Substitutions in a minibinder against a DNA starvation/stationary phase protection protein

The target is the DNA starvation/stationary phase protection protein from Acidimicrobiia bacterium.

Target sequence: MSESDAAATTEVGGYRLQLTLVDLIDLTLQTQHVRWNLVDEESLRTQLDDFDALVRAGSDSVAGRLRELGVPPDGRIGTAYQDLLFEPLPPGPLDASRALTAFSHRLTQFGRRMSESMQILEESDPESRGVLLALHGEITQWTDRLAVGS

Starting binder sequence: NRRIRHLKEIVEKYRNSFSEEDLKELEELIEFFEKLVESSDDDDGGFSEDELIDIYDQIWILLAKKLNKR

All structures and binding effects described here are computed predictions, and none has been measured.

1. In the starting design, the first parent, binder Tyr14 on helix 1 lies against target Ala7, Ala8 and Glu11 and hydrogen-bonds to that glutamate. Binder Tyr56 on helix 3 hydrogen-bonds to target Tyr15. What does Y14S/Y56I do? Result: Predicted binding is much weaker, and no reliable complex emerges. Serine probably cannot cover the surface that the ring does, and isoleucine has no hydroxyl to offer, but the two effects cannot be separated.

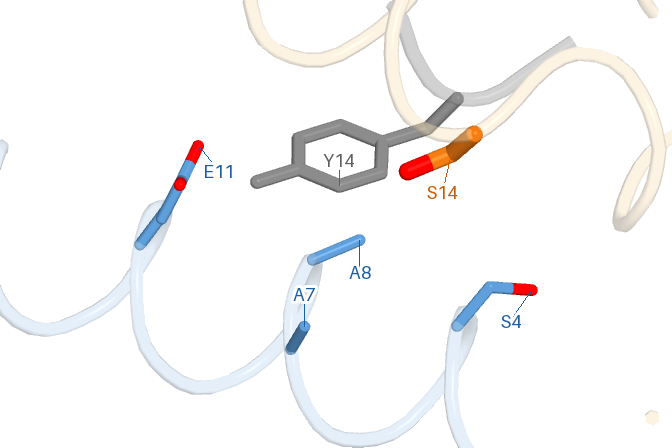
Y14S beside target Ala7, Ala8 and Glu11, with the old side chain gray, the new one orange and target residues blue. Here and below, any dashes link polar atoms that lie close in one sampled model; the text counts only contacts that most of the models share.

2. On binder helix 1, Arg3 rests on target Leu85 and Ile10 on target Glu11. How does R3K/I10Q fare? Result: Predicted affinity decreases sharply, and the mutant cannot be placed with confidence. Lysine keeps the charge but not the shape of arginine, while glutamine makes a nonpolar contact polar. Either could unsettle the helix's fit.

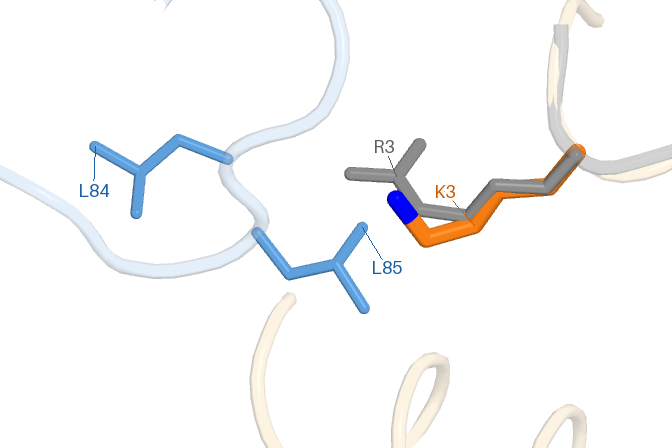
R3K near target Leu84 and Leu85, with the mutant laid onto the parent's pose.

3. Binder Tyr14 covers target Ala7, Ala8 and Glu11, and binder Leu67 meets the same Ala8 from helix 3. What follows from Y14H/L67W? Result: The mutant has much weaker predicted binding and no dependable pose. Histidine may be too short to stand in for tyrosine, or tryptophan too bulky beside the target helix.

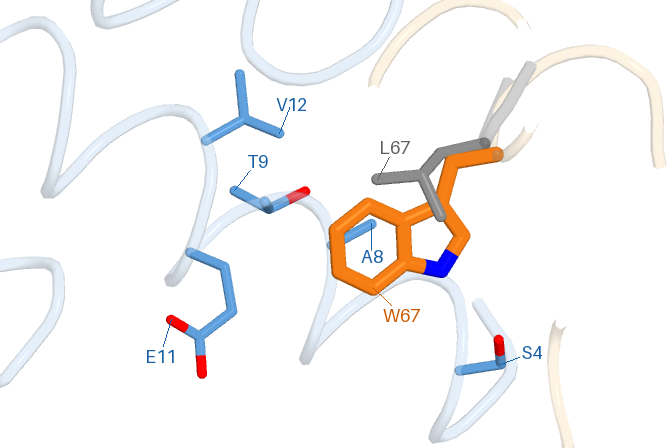
L67W among target Ala8, Thr9, Glu11 and Val12.

4. Binder Ser17 on helix 1 hydrogen-bonds to target Ser4 and Asp5, while the binder's terminal Arg70 has no lasting contact. What is the effect of S17L/R70H? Result: Predicted binding is stronger, and this mutant becomes the parent. Leu17 lies against the same two target residues, and His70 only brushes target Asp5. The larger side chain at position 17 may repay the lost hydrogen bonds through packing, though neither substitution is tested alone.

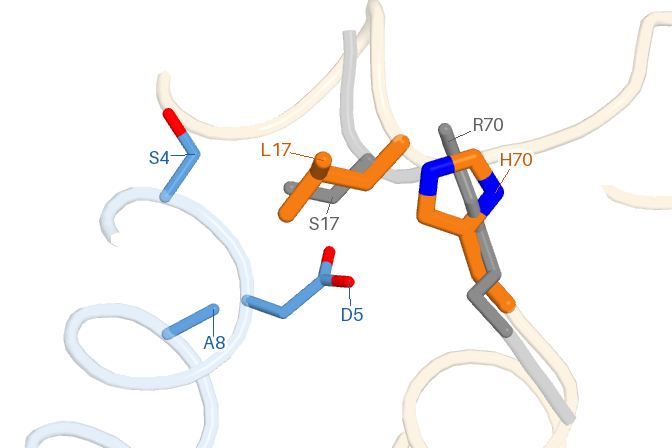
S17L and R70H with target Ser4, Asp5 and Ala8.

5. Binder His6 and Ile10 touch target Tyr15 and Glu11, respectively. On helix 3, binder Asp57 forms salt bridges with target Arg16 and Arg113 while lying against the like-charged Glu116. What happens with H6V/I10F/D57A? Result: Predicted affinity decreases greatly, leaving no trustworthy pose. Alanine cannot pair with the arginines, which is a likely cost, and the phenylalanine ring may add crowding.

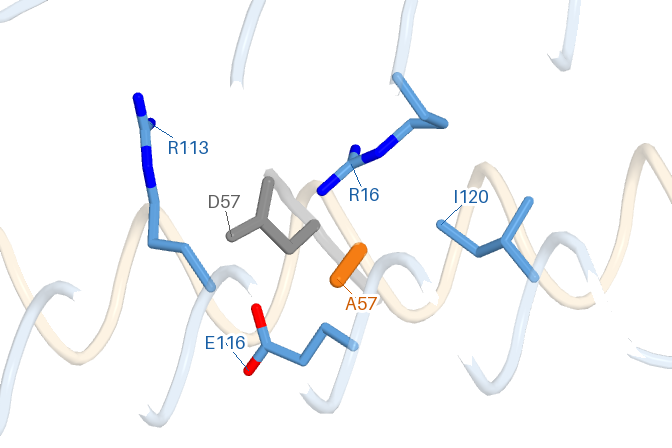
D57A with target Arg16, Arg113, Glu116 and Ile120.

6. In this parent, binder Arg3 touches target Leu85 and hydrogen-bonds to the backbone of target Asp83 and Leu84. Binder Asp57 bridges the two target arginines. How does R3P/D57A compare? Result: Predicted binding is far weaker, and the binder's position is uncertain. Both substitutions remove polar interactions, but sharing D57A with the previous mutant casts suspicion on the lost salt bridges.

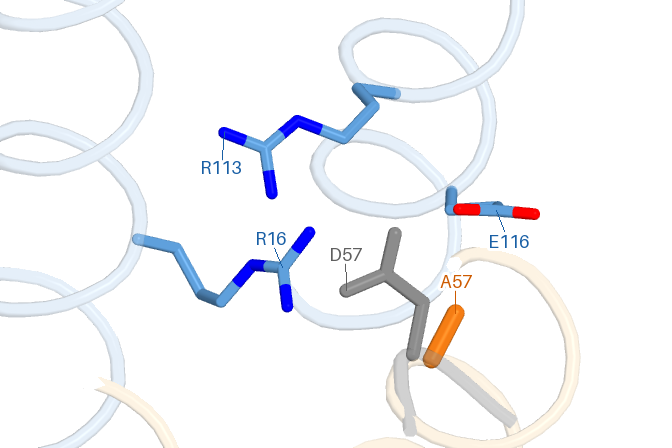
D57A facing target Arg16, Arg113 and Glu116.

7. Binder Arg3 holds the target's Asp83 to Leu85 loop, binder Ile53 on helix 3 also touches Leu85, and binder His70 grazes target Asp5. What does R3P/I53L/H70R bring? Result: Predicted affinity is about unchanged, so the parent stays. Pro3 sits against target Asp83 and Leu85, Leu53 reaches target Leu85, Phe86, Gln109 and Arg113, and Arg70 pairs with target Asp5. Binder Arg5 and His6 gain polar contacts while Arg2 and Tyr56 lose theirs, so the changes may cancel. Proline is tolerated here, pointing further toward D57A as the trouble in mutant 6.

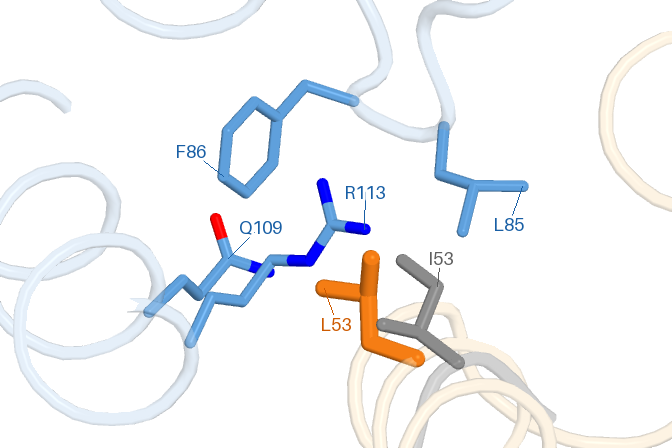
I53L beside target Leu85, Phe86, Gln109 and Arg113.

8. Binder Ile10 leans on target Glu11, and binder Ile53 on target Leu85. What comes of shrinking one and enlarging the other in I10A/I53F? Result: A large decrease in predicted affinity follows, without a credible complex. Alanine may leave a gap under helix 1, or the rigid ring may not fit beside the target loop.

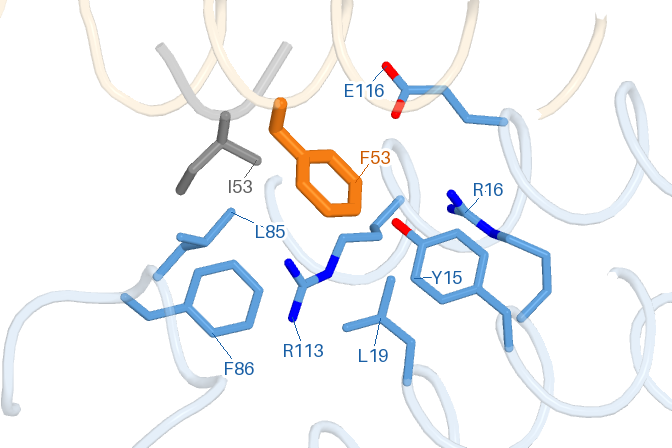
I53F with nearby target residues, including Arg16, Leu85, Phe86 and Arg113.

9. Binder Arg2 hydrogen-bonds to target Gln82 and pairs with target Asp83. Binder Asp57 bridges target Arg16 and Arg113, and its neighbor Gln58 hydrogen-bonds to target Glu116. How does R2N/D57E/Q58Y perform? Result: Binding is predicted to be much weaker. Asn2 and Tyr58 find no stable partners, and Glu57 keeps only the salt bridge to target Arg16. The right charge at position 57 may be insufficient without the right reach, although all three sites lose something.

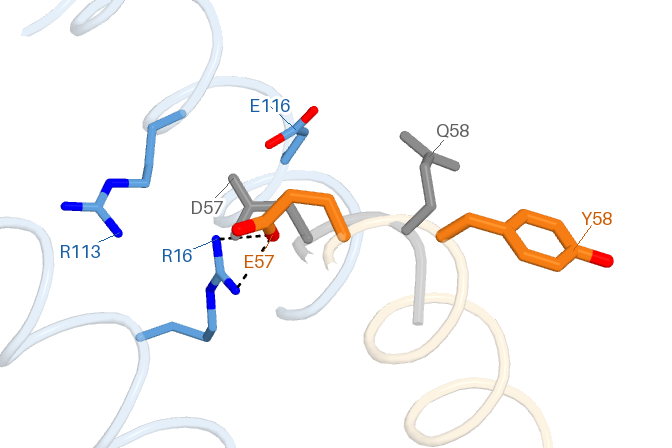
D57E and Q58Y near target Arg16, Arg113 and Glu116.

10. Binder Arg2 and Arg3 engage the target loop from Gln82 to Leu85, while binder Leu17 rests on target Ser4 and Asp5. What does R2H/R3P/L17N do? Result: Predicted affinity increases greatly, making this the new parent. His2 touches target Leu85, and Pro3 touches target Asp83 and Leu85. Asn17 hydrogen-bonds to target Ser4, including its backbone, and Asp5, while still packing against the serine. Binder Arg5 and His6 also gain polar contacts with target Asp83, and binder Tyr56 meets target Leu85. Asparagine's amide, both donor and acceptor, plausibly suits the start of the target helix, but the rearranged loop contacts may share the credit.

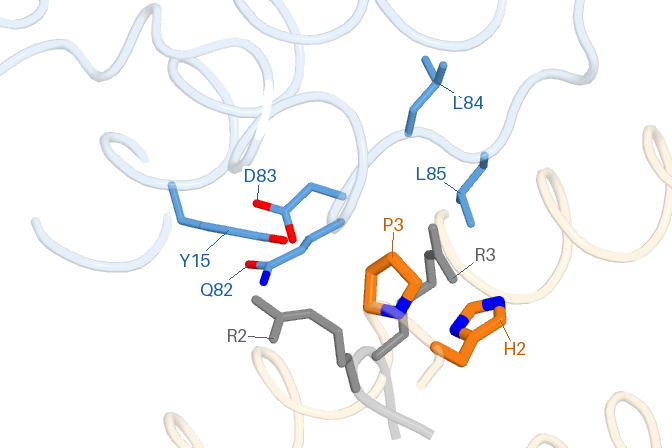
R3P and R2H beside target Tyr15 and Gln82 through Leu85.

11. Binder His6 touches target Tyr15 and hydrogen-bonds to target Asp83. At the binder's ends, Asn1 skims target Gln82, and Asn68 skims target Met1, Thr9 and Glu123. What is the outcome of N1S/H6V/N68M? Result: Predicted binding is stronger, and all three substitutions are carried forward. Met68 settles against target Glu123, Val6 keeps the contact with target Tyr15, and Ser1 has no regular partner. Binder His2 moves from target Leu85 to Gln82. Methionine's long, flexible side chain may add enough packing to outweigh the polar bonds that binder positions 5 and 6 lose to target Asp83.

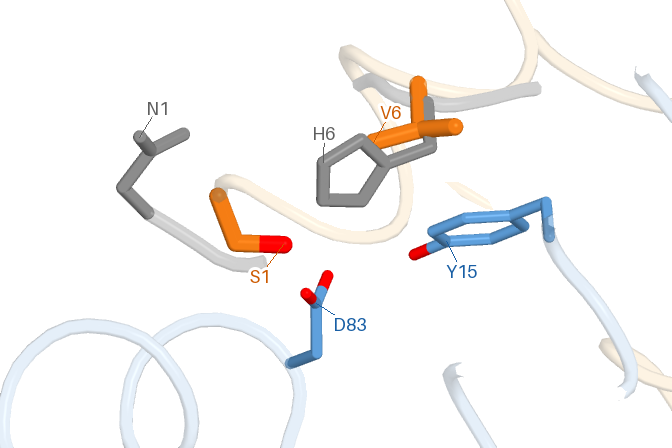
H6V and N1S with target Tyr15 and Asp83.

12. Binder Pro3 touches target Asp83 and Leu85, and binder Asp57 bridges the target arginines. Binder Glu49 on helix 3 lies against target Phe86 and Glu87, hydrogen-bonding to the latter's backbone. How does P3V/E49M/D57E fare? Result: Predicted affinity decreases steeply. Val3 keeps proline's partners and Glu57 keeps both salt bridges, but Met49 only grazes the loop, and binder Ile10, Asp50 and Ile53 each lose some packing. The missing backbone bond may matter, or the longer acid may disturb the surrounding fit.

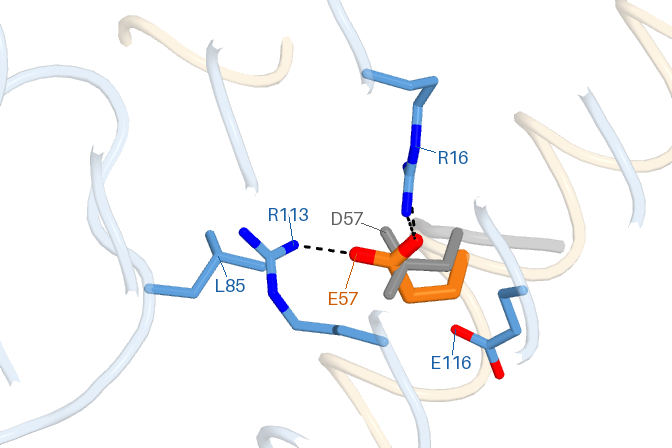
D57E among target Arg16, Leu85, Arg113 and Glu116.

13. Binder Asn17 bonds to target Ser4 and Asp5, binder Ile53 touches target Leu85, Phe86 and Arg113, and binder Tyr56 shares that leucine. What happens with N17S/I53L/Y56S? Result: Predicted binding is weaker. Ser17 keeps hydrogen bonds to both partners but loses the backbone one, Leu53 retains only target Leu85, and Ser56 makes no sustained contact. Thinner contact on both helices probably accounts for the decline.

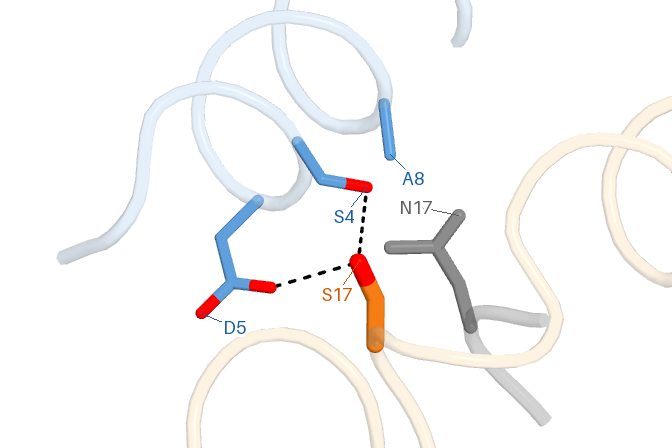
N17S next to target Ser4, Asp5 and Ala8.

14. Binder Tyr56 rests on target Leu85, and binder Asp57 pairs with target Arg16 and Arg113. What if Y56D/D57A moves the acid back by one position? Result: The mutant's predicted binding is much weaker. Asp56 scarcely reaches target Arg16, and Ala57 only touches target Glu116. A new salt bridge from binder Asp50 to target Arg112 does not compensate, suggesting that the charge needs to sit where it can meet the original arginine pair.

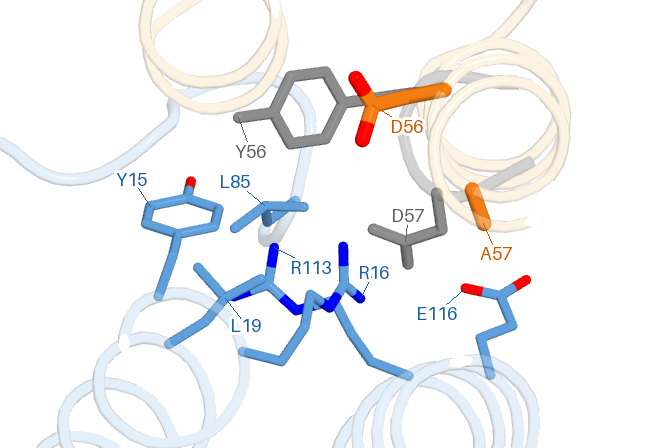
D57A and Y56D near target Tyr15, Arg16, Leu85, Arg113 and Glu116.

15. Binder Ile53 fits against target Leu85, Phe86 and Arg113, and binder Gln58 hydrogen-bonds to target Glu116. What does I53M/Q58M yield? Result: Predicted affinity decreases by a wide margin. Met53 trades target Leu85 for Gln109, and Met58 has no consistent contact. Methionine lacks both isoleucine's branching and glutamine's hydrogen-bond donor, and either loss could be responsible.

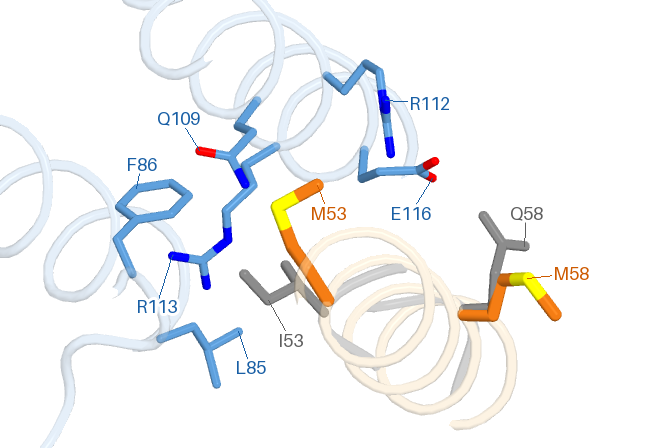
I53M and Q58M with target Leu85, Phe86, Gln109, Arg113 and Glu116.

16. Along binder helix 3, Glu49 holds target Phe86 and Glu87, Asp57 bridges the target arginines, and Ala64 touches target Ile120. How does the more hydrophobic E49M/D57I/A64I compare? Result: Predicted binding is weaker, and the binder shifts. Ile57 lies on target Glu116 and Gln119 without salt bridges, Met49 and Ile64 make only glancing contacts, and binder Lys13 loses its salt bridge to target Glu11. Lost charge pairing or extra bulk at position 64 may drive the shift.

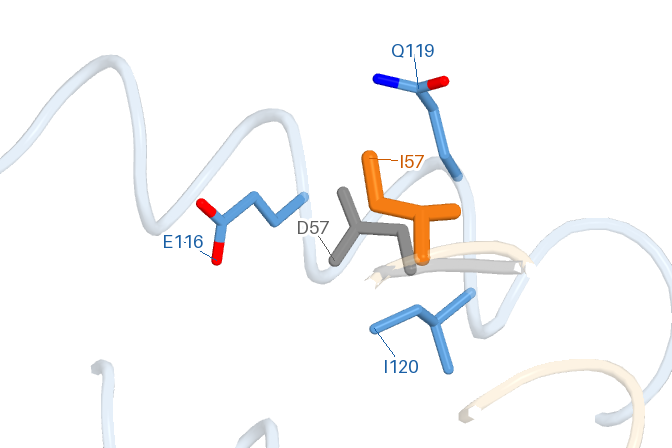
D57I beside target Glu116, Gln119 and Ile120, with the parent laid onto the mutant's pose.

17. Binder His2 touches target Gln82 and hydrogen-bonds to target Asp83. Binder Gln58 bonds to target Glu116, and binder Leu63 just reaches target Val12. What follows from H2F/Q58P/L63E? Result: Predicted affinity decreases sharply, and no convincing pose remains. Proline within helix 3 is a likely culprit because it interrupts backbone hydrogen bonding, a cost it largely escapes at a helix start such as position 3. The other substitutions may contribute.

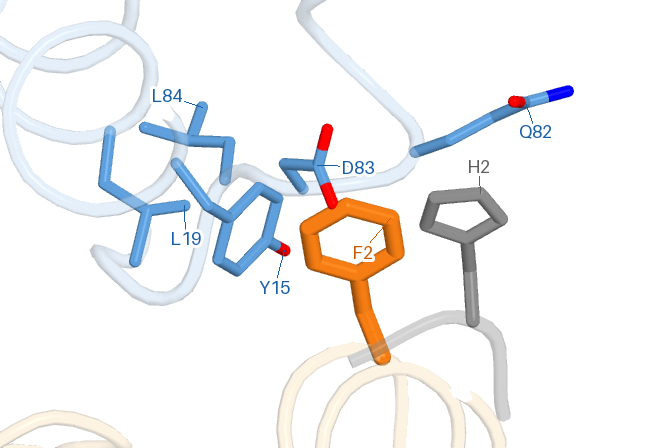
H2F near target Tyr15, Gln82 and Asp83, with the mutant laid onto the parent's pose.

18. Binder Asn17 bonds to target Ser4 and Asp5, and binder Ile53 touches target Leu85, Phe86 and Arg113. What is the effect of N17R/I53V? Result: Binding is predicted to be weaker. Val53 keeps the same partners. Arg17 pairs with target Asp5 and bonds to target Ser4 but misses its backbone, and binder Tyr14 loses target Ala7. A salt bridge may be a poor exchange for asparagine's close fit, or valine may fill its site less fully.

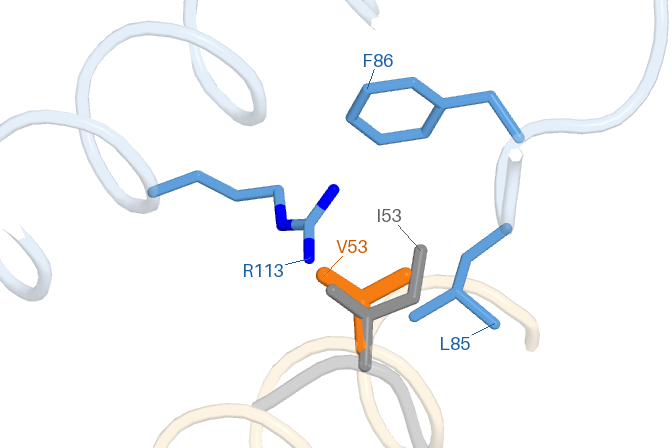
I53V against target Leu85, Phe86 and Arg113.

19. Binder Asn17 and Ile53 have those same contacts, while binder Asp54 sits near the like-charged target Glu116. How does N17S/I53H/D54K fare? Result: Predicted binding is far weaker, with no reliable pose to explain why. Lysine should relieve the repulsion, but it also brings positive charge toward the target's arginines, and polar histidine may suit the leucine and phenylalanine patch poorly.

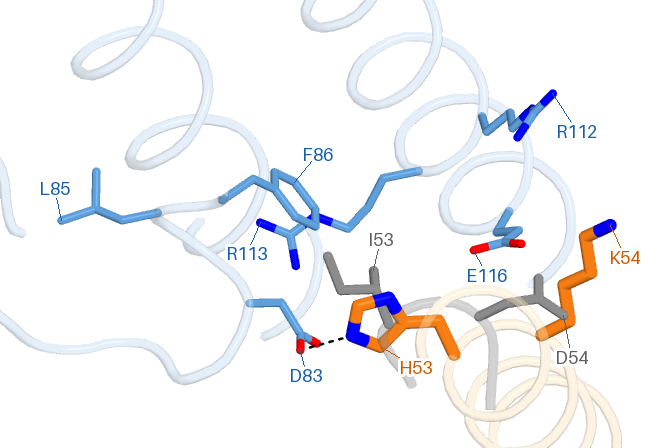
I53H and D54K with target Leu85, Phe86, Arg112, Arg113 and Glu116.

The best design overall is mutant 11, which carries N1S/R2H/R3P/H6V/S17N/N68M/R70H relative to the start. Its predicted binding is much stronger than the starting design's, and its interface is modelled with confidence.

Final binder sequence: SHPIRVLKEIVEKYRNNFSEEDLKELEELIEFFEKLVESSDDDDGGFSEDELIDIYDQIWILLAKKLMKH

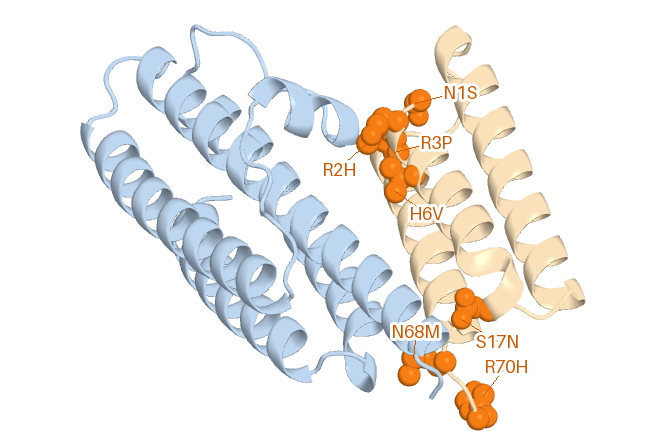
The final complex, with the target pale blue, the binder pale orange and side chains that differ from the start as orange spheres.

What does this target want from a binder? Because the substitutions come in groups, each preference is an inference. On binder helix 3, the predictions favor a short acid, Asp57, between target Arg16 and Arg113, and a branched hydrophobe, Ile53, against target Leu85 and Phe86. They also favor keeping the hydrogen bonds of binder Glu49 and Gln58 and the ring of Tyr56. Binder Trp60 and Ile61 supply packing but are never varied, and small Ala64, Leu67 and flexible Met68 extend that nonpolar face.

On binder helix 1, the predictions favor His2 and Pro3 at the target's Gln82 to Leu85 loop, compact Val6 at target Tyr15, and nonpolar Ile10, positive Lys13 and aromatic Tyr14 around target Glu11. An amide, Asn17, suits target Ser4 and Asp5. They disfavor removing, lengthening or moving the acid at binder position 57, placing rings at 53, trading hydrogen-bonding groups on helix 3 for hydrophobic ones, and putting proline in the middle of that helix.